# Nanobody substitutions against an Enterococcus NTF2 family protein

How does a binder hold a largely helical surface where acidic side chains sit beside small hydrophobic patches? It must cover the nonpolar groups while leaving nearby charges and backbone atoms with partners or access to water. Our target, a nuclear transport factor 2 (NTF2) family protein from an unclassified Enterococcus, poses this problem to a nanobody.

Target sequence: MKKSEETMVLMAYRNHYRWMIEADIEKLEQSLAPTFFLQHMSGLKQEKAVWLAEIASGGMNYLASHEDWVDTKIEGEKAELVGRNKVEAIIHENQGTWRLQLKMSFEKINGQWIILQAIASMY

Starting nanobody: QVQLVEYGGGSVQAGGYLRLSCVASGSISSILLRGWYRQAPGKERELVASIFSSGSIFYADSVKGRFTISRDNAKNTVYLQMNSLKPEDTAVYYCAAIKRKGKGKQYWGQGTQVTVSS

Computed backbone of the complex, before any changes:
């Protein structure tokens, strides 16, 4: 059912933030495709293993988030999501609060919505 | 605490091969991922290859098809087989480990020099 799939994709997004804040690298790794990348606002693509290392080391230290808005679009076993959260973080020793928009692509694999990529911008 | 020690560096001619090993000791069950980084003079340290405890593997584009990461869990050792070496592969190679959960500094080895001459 389309509504239950939307709920699952939304939960995958909210768990992504939770695990970033908790630095639960194992859960993050399991939720991401092997080819996952985070595209930064500069256009730089950060590979999955590199991004996870930054979270683990505290180089990208997510402290809290507040969800402002989220929207999903599901077509079969593929999904697109745009989410907007106010994020408190320390990024390479610069502490602040960012209005972070993430555009995420998902694919349903073995009953789980796996994140294929994330594209970051500000709103 | 986790300790990492690299072995197997050295000098070879271009087109040659080397095999690096990284032996881990200490609180190994807390490690999710081990990997190899390298740092050439005047450049930033870059991730070369990594292997998750699940067996999932990552390679940087610059080494795909030439380098192979593998592990021996009984020996708590991760290997990097480096084939078709190029002068551009010259660097100090470091073993690193990432914990399953929690914030803090990564674990690093002392590094081992790899020199590829033309």
């Amino acid at each position: 059912m389309k509504k239950s799939e939307e709920t699952m994709v939304l939960m995958a997004y909210r768990n992504h933030y939770r695990w970033m804040i908790e630095a639960d690298i194992e859960k993050l790794e399991q939720s991401l495709a092997p080819t996952f990348f985070l595209q930064h606002m500069s256009g730089l693509k950060q590979e999955k293993a590199v991004w996870l290392a930054e979270i683990a080391s505290g180089g990208m230290n997510y402290l809290a988030s507040h969800e402002d808005w989220v929207d999903t679009k599901i077509e079969g076993e593929k999904a697109e999501l745009v989410g907007r959260n106010k994020v408190e973080a320390i990024i390479h020793e610069n502490q602040g609060t960012w209005r972070l928009q993430l555009k995420m692509s998902f694919e349903k694999i073995n009953g789980q919505w796996i994140i294929l990529q994330a594209i970051a911008s500000m709103y | 605490q986790v300790q990492l020690v690299e072995y197997g560096g050295g000098s070879v001619q271009a087109g040659g091969y080397l095999r690096l090993s990284c032996v881990a000791s200490g609180s190994i069950s807390s490690i999710l991922l081990r990997g190899w980084y390298r740092q050439a003079p005047g450049k930033e340290r870059e991730l070369v290859a990594s292997i998750f405890s699940s067996g999932s593997i990552f390679y940087a584009d610059s080494v795909k098809g030439r380098f192979t990461i593998s592990r021996d869990n009984a020996k708590n050792t991760v290997y990097l087989q480096m084939n078709s070496l190029k002068p551009e592969d010259t660097a100090v190679y470091y073993c690193a480990a990432i914990k399953r959960k929690g914030k803090g500094k990564q674990y690093w080895g002392q590094g081992t020099q790899v020199t590829v001459s033309s």

All structures and outcomes here are predictions from modeled interfaces, not measurements. Numbering is sequential along each chain rather than by an antibody scheme. Residues belong to the nanobody unless assigned to the target.

Initially, CDR3 runs along target residues I21 to E26 and reaches target A56, N61 and Y62. CDR1 meets target I25 and E26, while CDR2 and framework L47 cover the region around target A49. Each trial modifies the reference, meaning the best design so far.

## Trial 1: S56E, K99P, K103R and K105G

With S56E in CDR2 and K99P, K103R and K105G in CDR3, the design ranks far better and becomes the reference.

R103 keeps the lysine's hydrogen bonds to target N61 and the backbone of target I21 and Y62, and also reaches the backbone of target M20, as suits a group with several donors. P99 rests on target A56, where the lysine only grazed target I25. G105 hydrogen-bonds backbone to backbone with target A56, whereas K105 had no steady partner. E56 trades a faint contact with target E29 for packing on target P34.

Elsewhere, R34 and S53 gain polar contacts with target E29, while some hydrophobic packing is lost. Proline may stiffen the loop and glycine may let it approach closely, but no substitution can be credited alone.

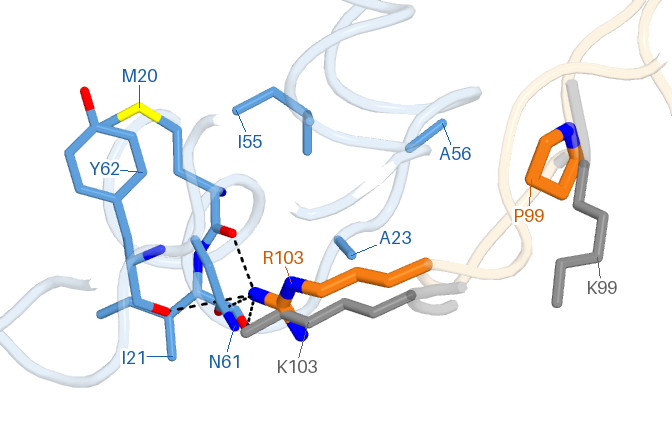
K103R and K99P near target M20, I21, A56, N61 and Y62, with old side chains gray, new ones orange and target residues blue. Throughout, dashed lines are the polar contacts of just the one model drawn; only those that persist from model to model count as bonds in the text.

## Trial 2: I98Y and G102M

I98Y and G102M, both in CDR3, rank far worse. In the reference, I98 packs against target I25, and G102 hydrogen-bonds to the backbone of target A23. The variant has no reliable pose, so its contacts are unknown. Both replacements add bulk, which may crowd a closely fitting loop.

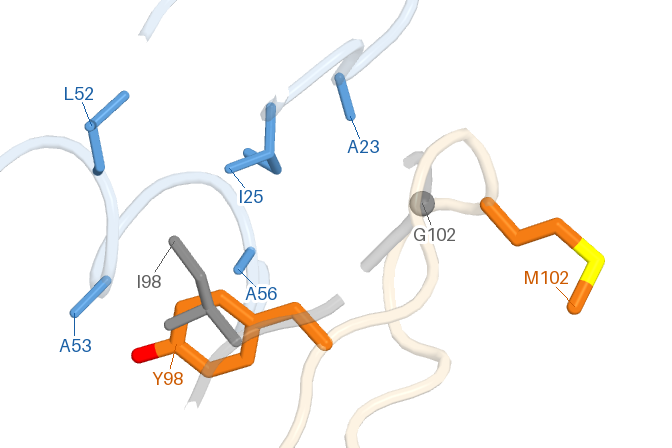
I98Y and G102M beside target A23, I25, A53 and A56.

## Trial 3: F52W and R100F

Together, F52W and R100F are predicted to destabilize the complex greatly, and the model cannot place the variant confidently. F52 in CDR2 lies against target E29, P34, K48 and A49, where tryptophan would need more room. R100 in CDR3 forms a salt bridge with target E26, which phenylalanine cannot reproduce. Either could matter.

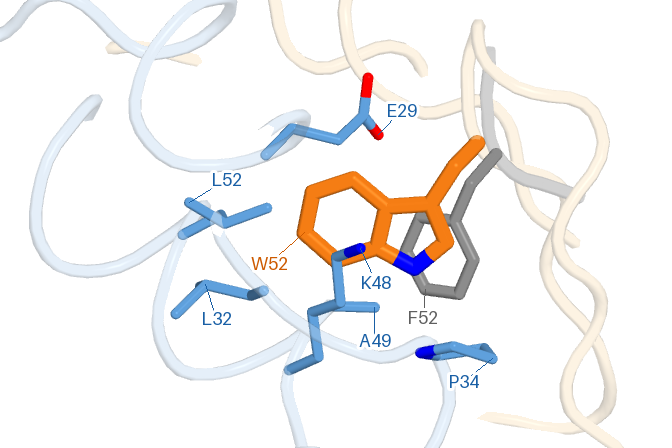
F52W laid onto the reference pose, near target E29, P34, K48 and A49.

## Trial 4: R100K and G102R

The pair R100K and G102R ranks far worse, yielding no trustworthy pose. Adding positive charge near an acidic patch is evidently not sufficient. Lysine may fit target E26 less well than arginine's flat, branched tip, or a side chain at 102 may obstruct the backbone's approach to target A23.

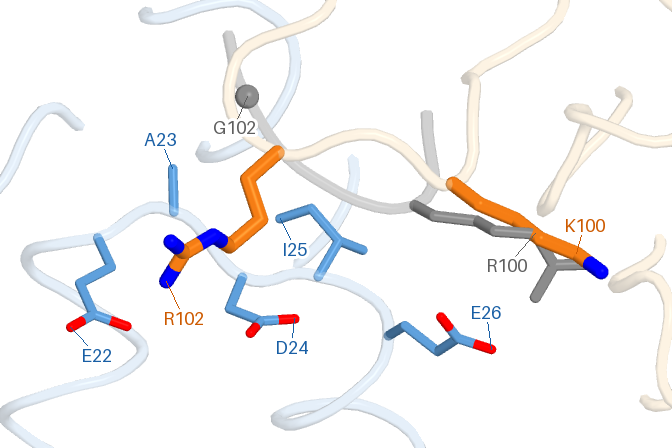
R100K and G102R alongside target residues E22 to E26.

## Trial 5: I98V and Q106L

I98V and Q106L are predicted to stabilize the complex, and both enter the reference.

At this end of CDR3, Q106 packs on target A53; L106 extends that contact to target A56 and S57. A nonpolar side chain plausibly suits these small helical residues better than an amide. The shorter V98 loosens the contact with target I25, which L32 now covers, and F52 regains target L52. The design improves despite losing the R34 and S53 contacts with target E29 and the G104 backbone bond to target A56, so improved packing may outweigh those polar interactions.

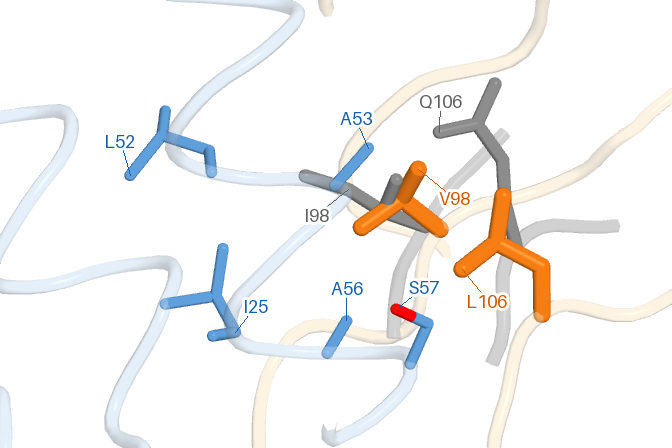
I98V and Q106L against target I25, A53, A56 and S57.

## Trial 6: P99A and R100Y

Combining P99A with R100Y gives a design that ranks far worse and has no dependable placement. P99 packs on target A56 in the reference, and alanine offers less surface and less backbone restraint. Tyrosine, although polar, cannot replace the R100 salt bridge to target E26.

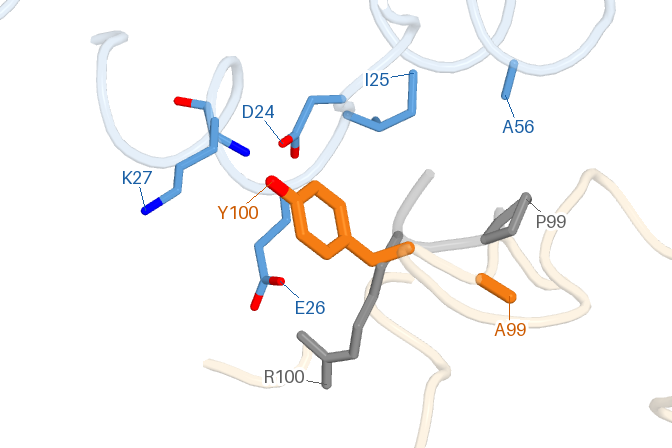
R100Y and P99A laid onto the reference pose, near target I25, E26 and A56.

## Trial 7: L32Y, V98Y, R100K and R103F

For L32Y, V98Y, R100K and R103F, the prediction is a large destabilization, with the pose unresolved. Both tyrosines add bulk around target I25, K100 alters the partner of target E26, and F103 removes the side-chain donors facing target I21, N61 and Y62. These possible costs cannot be separated.

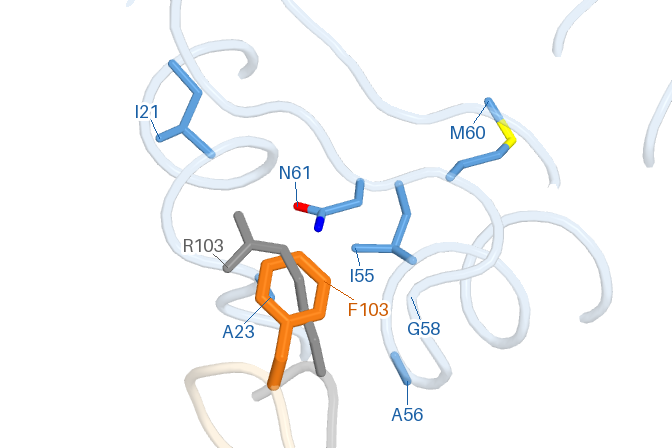
R103F near target I21, A23 and N61.

## Trial 8: S54I and G105V

S54I with G105V ranks far worse, and no convincing complex emerges. S54 in CDR2 only brushes target E29, a poor neighbor for isoleucine. G105 bonds to the backbone of target A56, and a branched valine could hinder that approach or disfavor the required backbone angles.

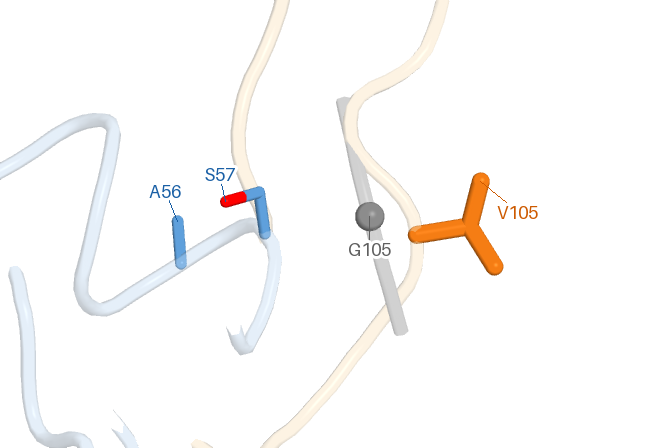
G105V beside target A56 and S57.

## Trial 9: F58Y and K101Q

The design carrying F58Y and K101Q ranks far worse. Y58 in CDR2 retains the phenylalanine's packing on target E47 and A49 and adds target V50. Q101 in CDR3 lies against target D24, as the lysine does. These contacts do not explain the drop, though losing a positive charge beside an acidic loop might.

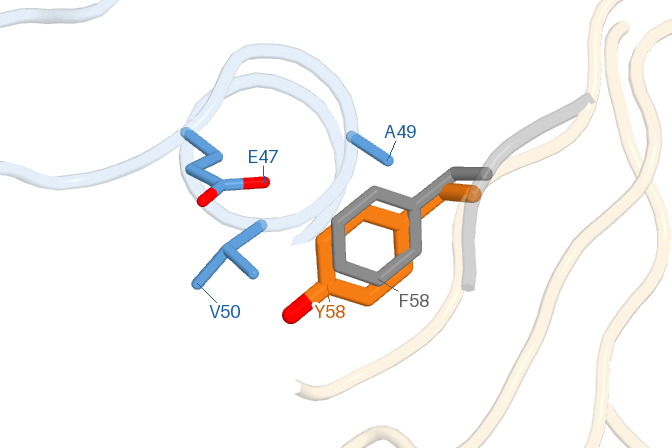
F58Y against target E47, A49 and V50.

## Trial 10: S54N and G104R

S54N and G104R are predicted to destabilize the complex. N54 loses the serine's faint contact with target E29. R104 in CDR3 makes a backbone hydrogen bond to target A56, which the glycine only skims, and the R34 salt bridge to target E29 returns. However, L32 leaves target I25 and E29, and F52 shifts from target L52 to P34. This roughly reverses the exchange in trial 5, again suggesting that this packing matters more than the added polar contacts.

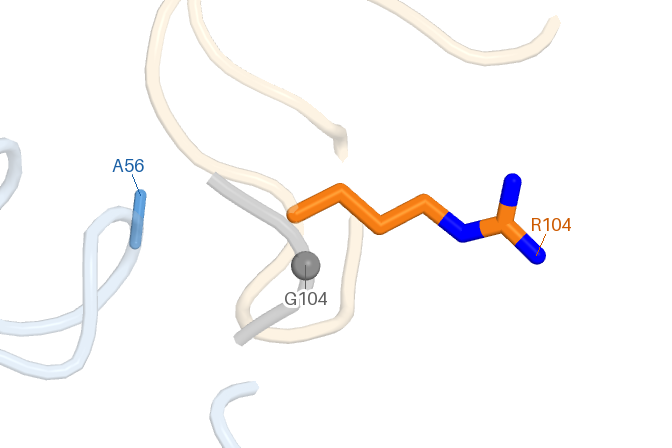
G104R next to target A56.

## Trial 11: K101N and R103L

With K101N and R103L, the design ranks far worse and its position on the target is uncertain. Asparagine removes the charge beside target D24. Leucine might still pack on target A23, but its side chain cannot donate hydrogen bonds to the backbone of target I21 and Y62.

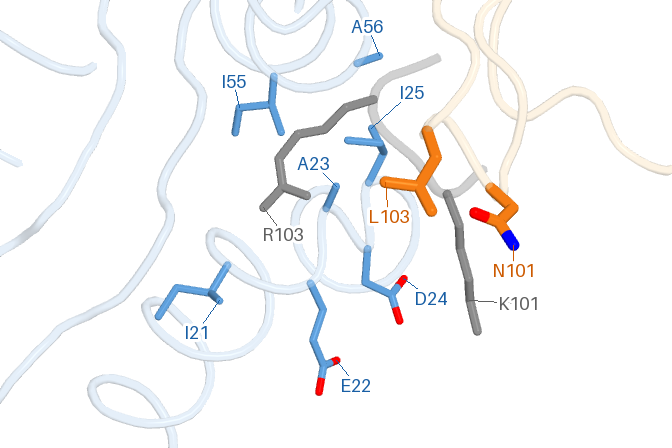
R103L and K101N laid onto the reference pose, near target I21, A23 and D24.

## Trial 12: S54T and F58N

The CDR2 pair S54T and F58N ranks worse. T54, like serine, makes only glancing contact with target E29. N58 loses the ring's packing on target E47 and A49, and framework L47 also comes off target A49. The contacts point to the missing ring as the likelier cost, although it is not tested alone.

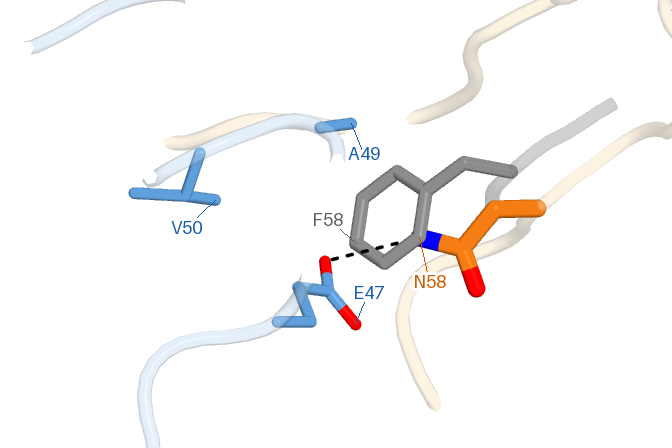
F58N near target E47, A49 and V50.

## Trial 13: R100T and G105S

A large destabilization is predicted for R100T with G105S, and the model settles on no clear pose. Threonine is short and neutral, so it cannot form the salt bridge to target E26. Serine is small, yet even it may disturb the backbone contact that G105 makes with target A56.

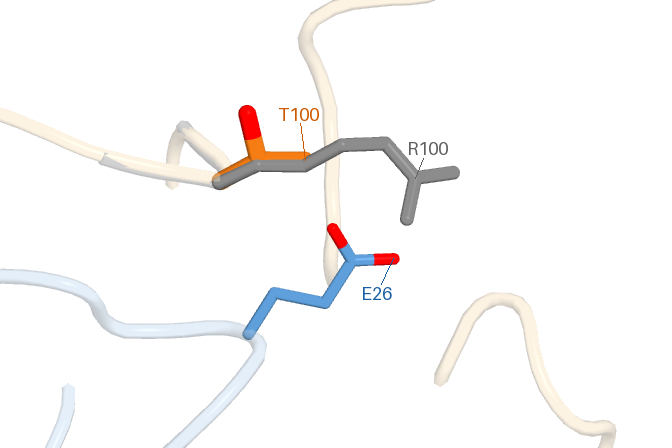
R100T beside target E26.

## Trial 14: K101L and L106M

K101L plus L106M ranks far worse, without a credible pose. Leucine puts a nonpolar group beside target D24. Methionine remains hydrophobic, but may cover target A53, A56 and S57 differently from leucine. Every variant that neutralizes K101 has fared badly, though always with another substitution present.

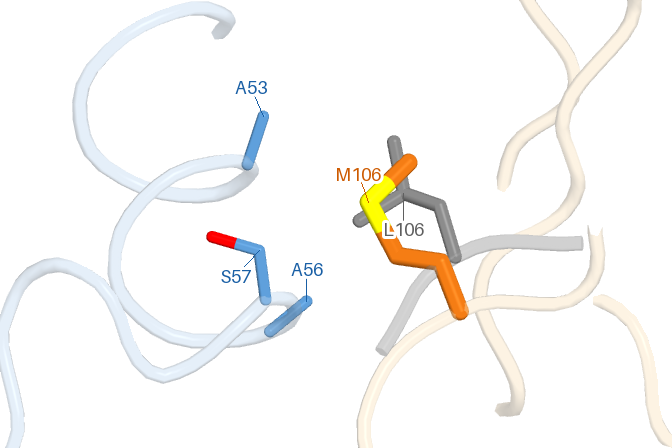
L106M against target A53, A56 and S57.

## Trial 15: L33M and F58Y

L33M and F58Y are predicted to stabilize the complex greatly, and the reference takes both.

L33 in CDR1 has no steady target contact, whereas the longer, flexible methionine reaches target A49. Y58 again adds target V50 to the ring's contacts with target E47 and A49. Both thus build up packing around the start of one target helix, while P99 loses its contact with target A56.

F58Y also appears in trial 9, with the opposite outcome. This makes K101Q the likelier liability there, but does not tell us how the present gain divides between M33 and Y58.

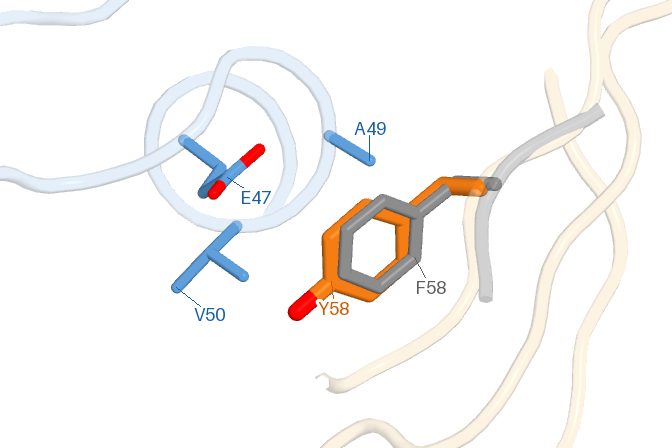
F58Y with target E47, A49 and V50.

## Trial 16: G102E and R103S

G102E and R103S rank far worse, leaving the pose in doubt. Glutamate adds bulk and negative charge where the backbone meets target A23, between the acidic target E22 and D24. Serine is probably too short to span the arginine's contacts with target I21, N61 and Y62.

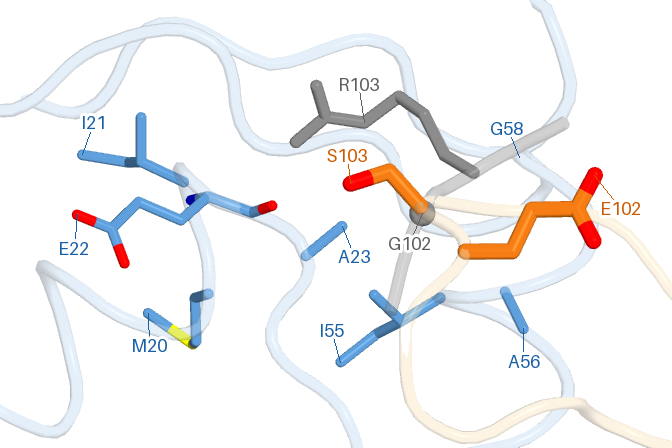
R103S and G102E laid onto the reference pose, near target I21, E22 and A23.

## Trial 17: Y58M and R103F

Introducing Y58M and R103F is predicted to destabilize the complex severely, and no reliable arrangement results. Methionine gives up the flat ring that covers target E47, A49 and V50. Phenylalanine again removes the hydrogen-bonding side chain at 103.

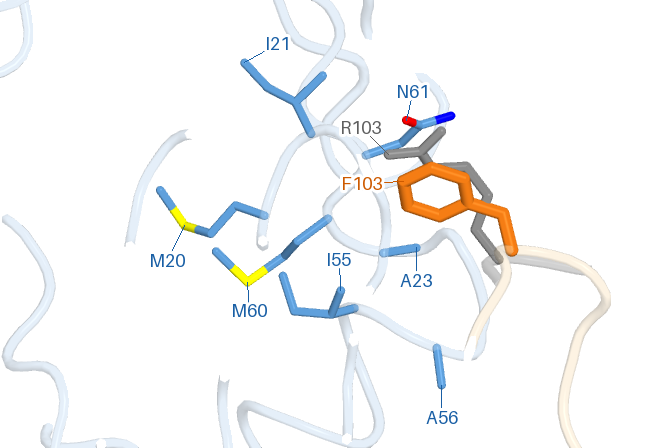
R103F near target M20, I21, A23 and N61.

## What this target asks of a binder

The overall best design comes from trial 15. It carries L33M, S56E, F58Y, I98V, K99P, K103R, K105G and Q106L, has a confidently modeled interface, and ranks far better than the start.

Its sequence: QVQLVEYGGGSVQAGGYLRLSCVASGSISSILMRGWYRQAPGKERELVASIFSSGEIYYADSVKGRFTISRDNAKNTVYLQMNSLKPEDTAVYYCAAVPRKGRGGLYWGQGTQVTVSS

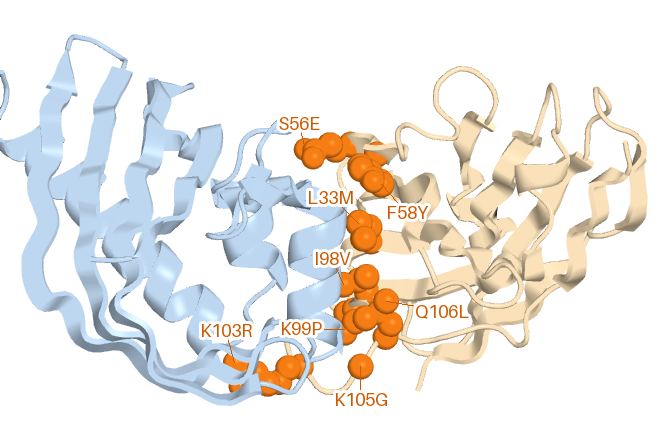
The whole complex, with the target pale blue, the nanobody pale orange and side chains that differ from the start as orange spheres.

Because substitutions always come in groups, these preferences are inferences. In CDR3, the predictions favor R100 pairing with target E26, K101 beside target D24, and a long, positive hydrogen-bond donor at 103 for target I21, N61 and Y62. They also favor glycines at 102 and 105, where backbone meets backbone at target A23 and A56, along with proline at 99.

Around this loop, the predictions favor moderately sized nonpolar residues: L32 on target I25, V98 on target A53, and L106 on target A56 and S57. M33, L47, F52 and an aromatic ring at 58 gather around target A49. E56 forms a salt bridge with target K48, though it also lies near the like charge of target E29.

The predictions disfavor neutralizing 100, 101 or 103, adding side chains at 102 or 105, placing tyrosine at 98, and removing the ring at 58.